Scientist: The binder covers an exposed strand of its target, a DsrE family protein from a Candidatus Manganitrophaceae bacterium, and the helices beside it.

The target is MKIGILMSTGPEHQNGHTVFALTEAFLATSHEVHLFLMDDGIFHIVKKNKIGIVAKLEKLLSKQMCVSICTQSAEKRGISESETLSGVQWLSQHTLARIVADSDRFLSFGT

The starting minibinder, of 76 residues, is QSPAEIALKAGKIAFEFTQIDDNTLKIKVYSSKKDDEIVKEVLQVFKKKIKLRGAKISELDDNSFEIIINLDGPFQ

This is the structural model for those sequences.
């Protein structure tokens, strides 16, 4: 099954722990996961931010998992591509509708 | 438009997670299918990863329900 996940909250929010645990379980059940990060959620993949979810995402990046970020959210926050985890796709906020359409289930994590 | 509204227009089952307080999580499910496979998997994660104190399911309308999850502490 294809599962789309949106997270718009940063690394200090409880959502990061929830998203990681769910993603790990979904991959173990042979689901495909697309994690889309926007707003403060982009800070989960900033290299110098050593909070555990960045390191954990690197371990989960596989054929069954895709991570992408909202380019507009990164630009507003002054985050360049060189500052983020490699292998992450930079997508527009308009891509969210396509991620939803490609998913069998969609999970959103906001404030 | 909210991401859940986008999903609903696409005919997808959507889940909206809202942290109510340090020990309470709300999951709004945009579907009538309380026995959905992903609903079951989500609940199992909370049972295994945190000491789940309880979960309450309430219908909101004909096409949505919510799950209130009470936790024994912050999710690690």
């Amino acid at each position: 099954m294809k599962i789309g996940i949106l997270m718009s909250t940063g690394p200090e929010h409880q959502n990061g722990h929830t998203v990681f645990a769910l993603t790990e379980a979904f991959l173990a059940t042979s689901h495909e996961v697309h994690l889309f990060l926007m707003d403060d959620g982009i800070f989960h993949i900033v290299k110098k931010n050593k909070i555990g979810i960045v390191a954990k995402l690197e371990k989960l990046l596989s054929k069954q998992m895709c991570v992408s970020i909202c380019t507009q959210s990164a630009e507003k926050r002054g985050i360049s591509e060189s500052e983020t985890l490699s292998g992450v796709q930079w997508l527009s906020q308009h891509t969210l509708a396509r991620i939803v359409a490609d998913s069998d289930r969609f999970l959103s994590f906001g404030t | 438009q909210s991401p859940a509204e986008i999903a609903l227009k696409a005919g997808k089952i959507a889940f909206e997670f809202t942290q109510i307080d340090d020990n309470t999580l709300k999951i709004k499910v945009y579907s009538s299918k309380k026995d959905d496979e992903i609903v079951k998997e989500v609940l199992q994660v909370f049972k295994k990863k945190i000491k789940l104190r309880g979960a309450k399911i309430s219908e909101l309308d004909d096409n949505s329900f919510e799950i209130i999850i009470n936790l024994d502490g912050p999710f690690q």

How do they fit together?

Colleague: The binder's first strand pairs with the target's, around target Phe106 and Ser108. Its two helices and its tail cover the flanks. Every structure and binding outcome here is computed, not measured.

Scientist: The binder's last residue, Gln76, hydrogen-bonds through its backbone to target His17. Does Q76N improve the design?

Colleague: It appears not; predicted binding is essentially unchanged. Asparagine only grazes His17, suggesting that this terminal bond contributes little. The starting design remains the incumbent, the best so far and the base for each new design.

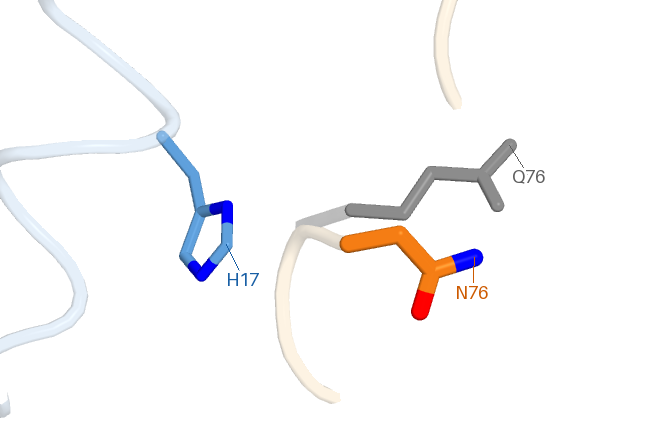
Q76N beside target His17, with the old side chain gray, the new one orange and target residues blue. The close-ups each come from a single predicted structure, whose polar contacts are dashed; the description keeps to bonds found in a majority of the models.

Scientist: Asp36, in the binder's second helix, forms a salt bridge with target Arg105. What is expected of D36N?

Colleague: Binding is likely impaired. Asparagine keeps the shape but lacks the charge, and hardly reaches Arg105. Losing that attraction probably explains the drop.

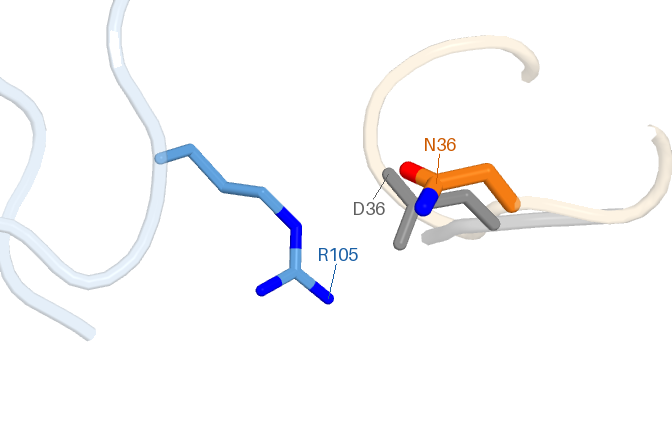
D36N beside target Arg105.

Scientist: Binder Phe15 pairs with the target strand and rests on its Arg105 and Leu107. Glu41 contacts target Thr29 and His31, while Phe75 covers target Gln14, His17, Thr18 and Ala21. How well does F15K+E41K+F75Y bind?

Colleague: Probably far less well, with no reliable placement on the target. Lysine at 15 could bring like charge against Arg105, but the three mutations cannot be separated.

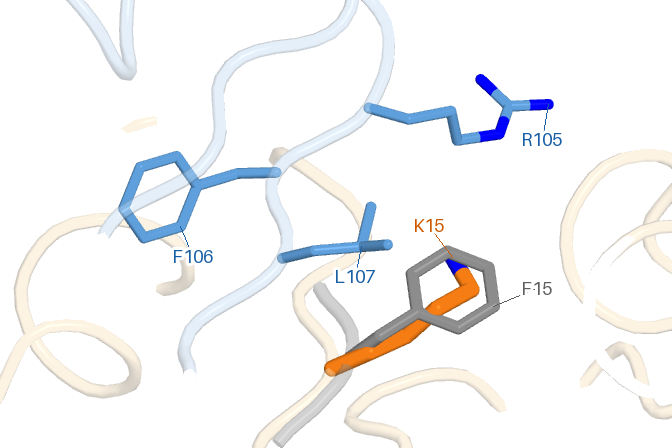
F15K with target Arg105, Phe106 and Leu107.

Scientist: Back at Gln76 and its bond to target His17, does Q76M disrupt association?

Colleague: No, predicted association is about the same. Methionine merely brushes His17, so a nonpolar side chain seems to offer no advantage.

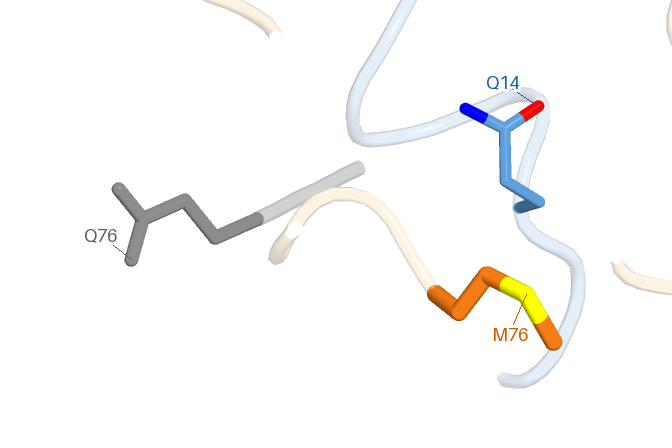
Q76M near target Gln14, with the old binder overlaid on the new pose.

Scientist: Ile6, in the binder's first helix, touches target Ala97 and Val100. Its Gln19 touches target Gln14, and its Lys56 has no lasting contact. Is I6Q+Q19P+K56S harmful or helpful?

Colleague: Neither, according to the prediction. Gln6 lets go of the target, Pro19 meets target His13 and Gln14, and Ser56 stays clear. Two backbone hydrogen bonds also disappear, so the losses may be minor or offset.

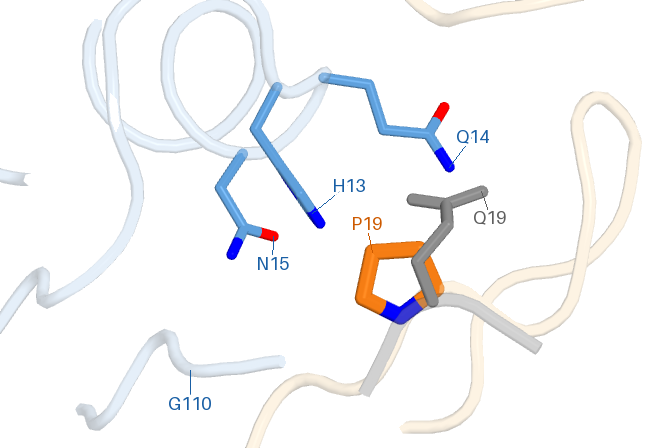
Q19P with target His13, Gln14, Asn15 and Gly110.

Scientist: Does Q76H improve on glutamine and its backbone bond to target His17?

Colleague: Apparently not; modelled binding holds level. Histidine also makes only glancing contact. Such varied replacements suggest that the chain end is tolerant.

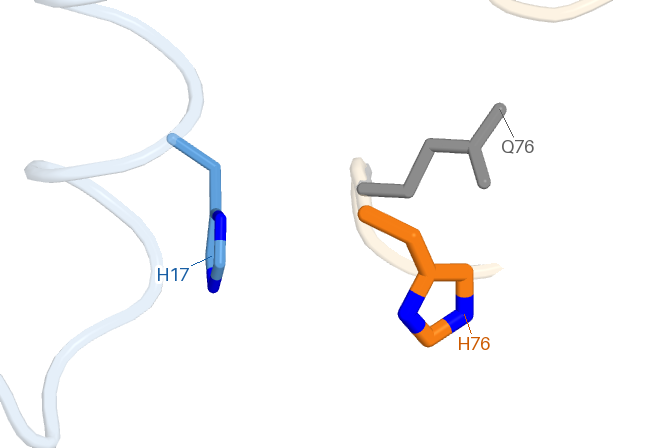
Q76H beside target His17.

Scientist: Pro3, in the binder's first helix, nestles against target Leu6, Leu96 and Phe106. What is the expected outcome of P3I?

Colleague: Binding is likely severely impaired, and no dependable pose emerges. Isoleucine is hydrophobic too, but proline's compact ring may fit better or help start the helix.

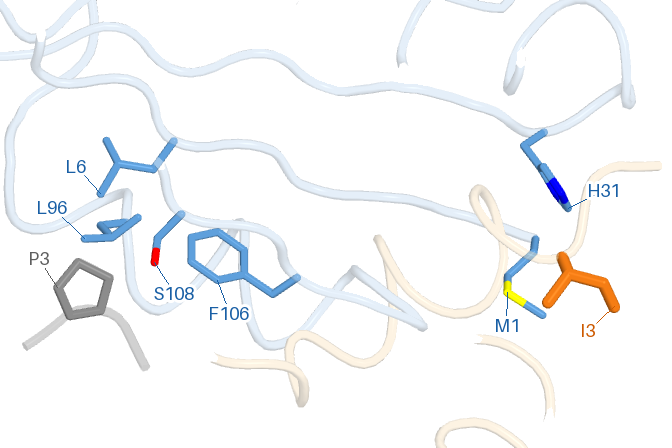
P3I laid onto the earlier pose, near target Leu6, Leu96 and Phe106.

Scientist: Binder Phe15 lies on target Arg105 and Leu107, with backbone bonds to Phe106 and Ser108. After F15Y, how is binding?

Colleague: Probably better, and this becomes the incumbent. Tyrosine preserves the packing and strand pairing and adds a hydrogen bond to Arg105. A ring with a polar tip plausibly suits this mixture of leucine and arginine. Binder Asp36 loses its salt bridge, so that particular pairing seems dispensable here.

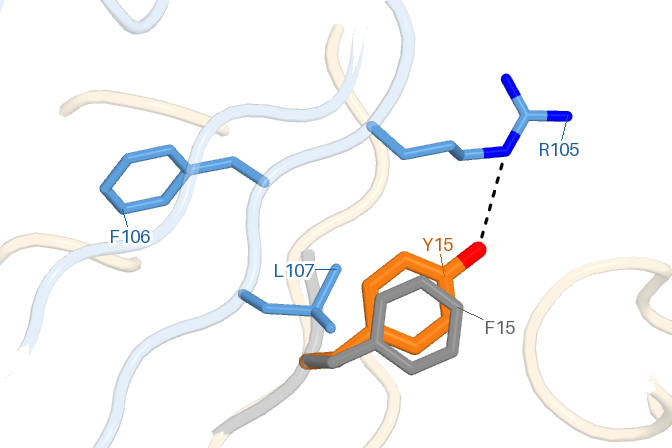
F15Y with target Arg105, Phe106 and Leu107.

Scientist: Binder Pro3 now touches target Leu6 and Phe106, Ile6 touches target Leu96, Ala97 and Val100, and Ile38 touches target Met1, Phe26 and Arg105. Does P3V+I6N+I38V disrupt association?

Colleague: Yes, badly, in the prediction. Val3 keeps only Phe106, Asn6 disengages, and Val38 misses Met1. Thinner hydrophobic packing at several sites may be responsible.

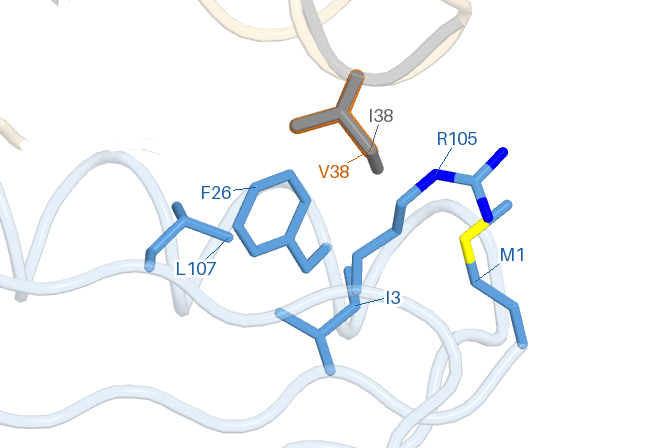
I38V with target Met1, Phe26 and Arg105.

Scientist: Ala14, on the binder's first strand, grazes target Phe106, and Lys48, on its second helix, makes no steady contact. Phe75 covers target His17, Thr18 and Ala21. Is A14Y+K48M+F75I helpful or harmful?

Colleague: Very harmful, apparently, as the modelling finds no convincing complex. Losing the flat ring at 75 could matter, though this design alone cannot show that.

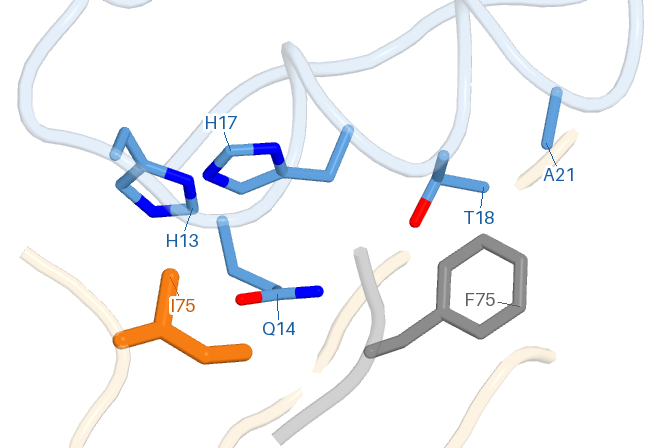
F75I laid onto the earlier pose, near target His17, Thr18 and Ala21.

Scientist: Binder Ile13 leans on target Arg105 and pairs with the backbone of Phe106. Is I13T an improvement?

Colleague: It appears not; expected binding barely moves. Threonine keeps both contacts, perhaps because it is likewise branched near the backbone and comfortable in a strand.

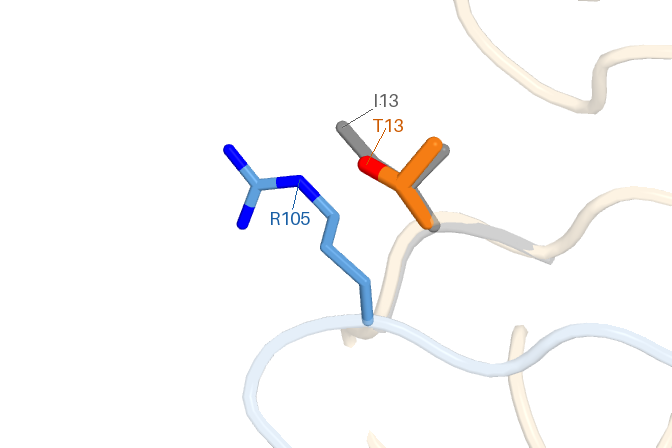
I13T beside target Arg105.

Scientist: What is expected of A14Y alone, where alanine scarcely reaches target Phe106?

Colleague: Binding is likely comparable to the incumbent's. Tyrosine settles against target Phe106 and Ser108 and hydrogen-bonds to the serine, yet the extra contact brings no clear gain. The F15Y design stays.

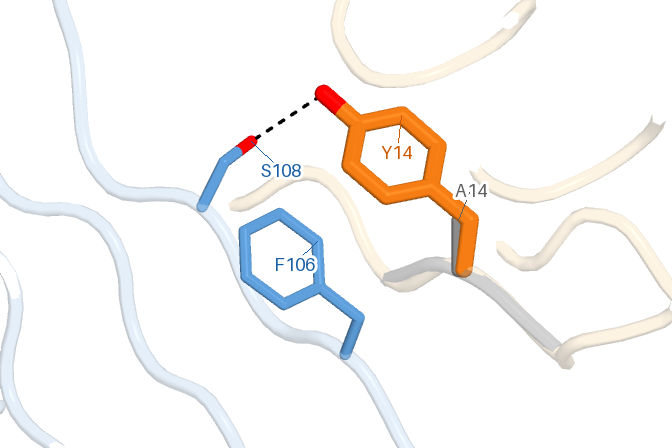
A14Y with target Phe106 and Ser108.

Scientist: Binder Gln19 touches target Gln14, Ile38 sits against target Met1, Phe26 and Arg105, and Phe75 covers the helix around target Thr18. How does Q19M+I38V+F75G bind?

Colleague: Probably much less well. Met19 adds target His13, but Val38 loses Met1, Gly75 holds nothing, and binder Tyr15 drops its bond to Arg105. I suspect the missing ring at 75, though nothing isolates it.

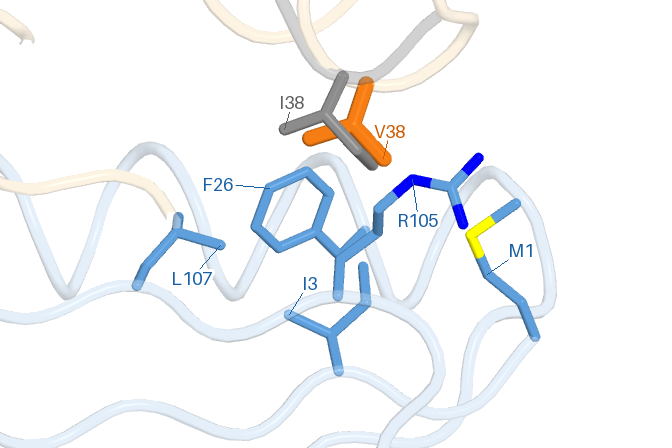
I38V with target Met1, Phe26, Arg105 and Leu107.

Scientist: Binder Thr18 and Pro74 skim target Thr111 and Gln14 respectively, while Ile38 has its three partners. Does T18S+I38G+P74L disrupt association?

Colleague: Yes, severely by prediction, leaving no trustworthy pose. Glycine removes the packing at 38 and tends to destabilize helices, although the other mutations may contribute.

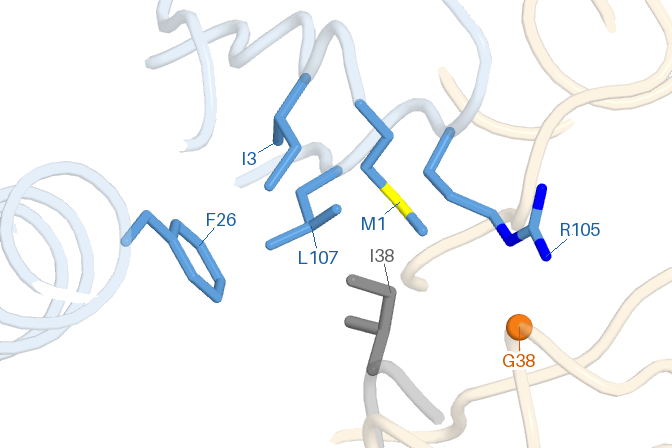
I38G laid onto the earlier pose, near target Met1, Phe26 and Arg105.

Scientist: Binder Glu16 brushes target Ser108, Phe17 packs against target Leu22, Leu107 and Phe109, and Gln76 rests on target His17. Is E16Y+F17M+Q76Y harmful or helpful?

Colleague: Strongly harmful, the modelling suggests. The tyrosines lie against Ser108 and His17, but Met17 no longer reaches Leu22. That gap may outweigh anything they add.

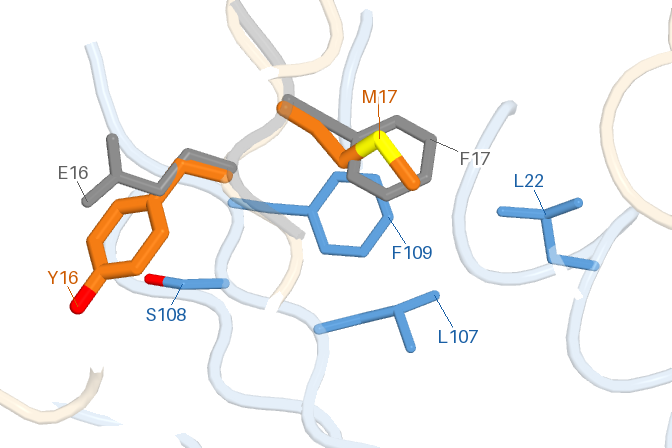
F17M and E16Y with target Leu22, Leu107, Ser108 and Phe109.

Scientist: Does F17V alone improve on phenylalanine in that same hydrophobic cluster?

Colleague: It appears not; predicted binding falls steeply. Valine keeps the backbone bond to target Ser108 and touches Phe109, but loses both leucines. This position seems to need a side chain large enough to span the target's strand and helix.

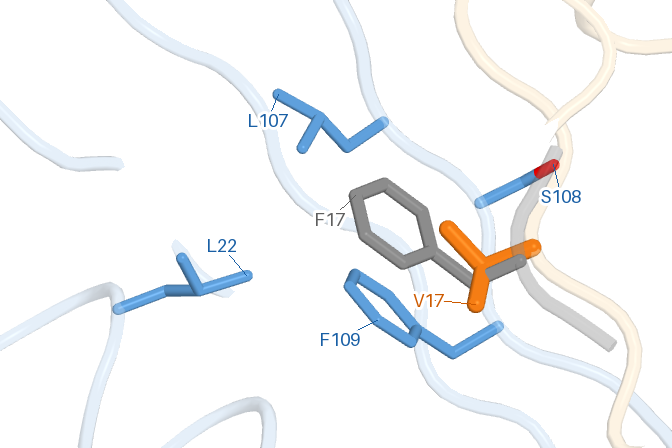
F17V with target Leu22, Leu107, Ser108 and Phe109.

Scientist: Binder Ala14 only grazes target Phe106, and neither Lys48 nor the loop residue Leu52 holds the target. What is expected of A14Y+K48M+L52V?

Colleague: Binding is likely improved, making this the new incumbent. The pose shifts: Tyr14 packs against target Val100, Phe106 and Ser108, and Met48 against target Ala25 and Thr29, while Val52 stays clear. Binder Lys12 gains a salt bridge to target Asp104.

Since A14Y alone is neutral, the gain seems to need one or both companions, perhaps methionine covering the small helix residues. It also makes F75I the main suspect in A14Y+K48M+F75I.

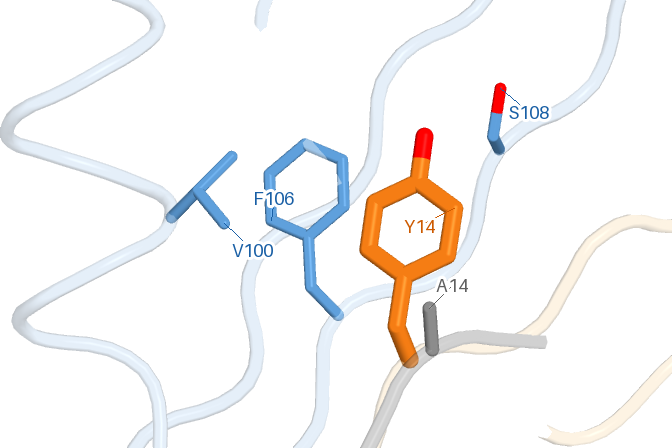
A14Y with target Val100, Phe106 and Ser108.

Scientist: With Lys12 in that salt bridge, Tyr14 on its new patch and Phe17 in its cluster, how well does K12L+Y14I+F17M bind?

Colleague: Probably far worse, with no credible docking arrangement. A charge and two rings go together, so blame is uncertain, though it fits the other replacements of Phe17.

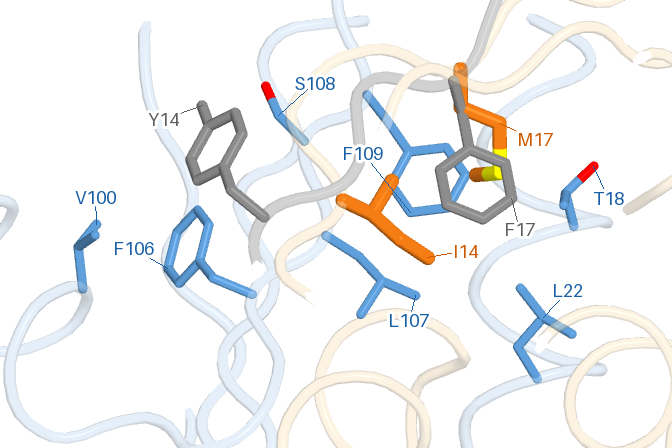
F17M and Y14I laid onto the earlier pose, near target Leu22, Val100, Phe106 and Phe109.

Scientist: Which design is best overall?

Colleague: The one carrying A14Y+F15Y+K48M+L52V, with a confidently modelled interface and predicted binding far better than the start.

Its sequence is QSPAEIALKAGKIYYEFTQIDDNTLKIKVYSSKKDDEIVKEVLQVFKMKIKVRGAKISELDDNSFEIIINLDGPFQ

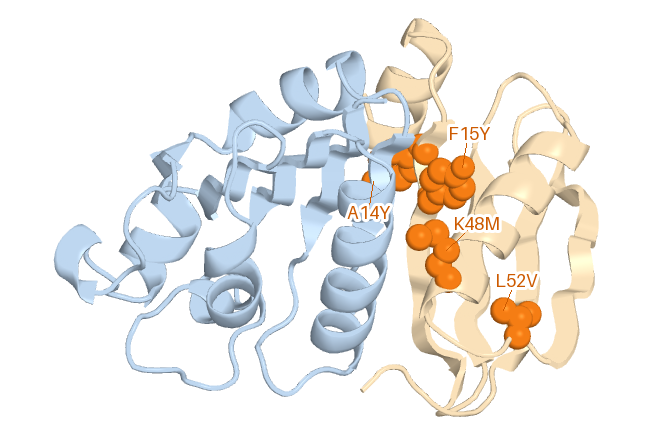
The final complex, with the target pale blue, the binder pale orange and the changed side chains as orange spheres.

Scientist: What does this target want from a binder?

Colleague: The predictions favor a strand whose positions 13, 15 and 17 pair with the target's backbone from Asp104 to Ser108. They favor phenylalanine at 17 against target Leu22, Leu107 and Phe109, and tyrosine at 15 over Arg105 and Leu107, although its extra hydrogen bond is absent from the final model.

Around that core, they favor Tyr14 and Met48 as introduced together with Val52, and a ring at 75 over target His17, Thr18 and Ala21. Charges are complementary: binder Lys12, Glu41 and Lys49 meet target Asp104, Arg105 and Glu24 respectively.

They argue against shrinking Phe17, replacing Pro3 with isoleucine, or neutralizing Asp36 in the starting design. Trimming Ile38 or Phe75 also looks risky, though that evidence comes only from combined mutations. Position 76 appears forgiving, and 13 accepts threonine.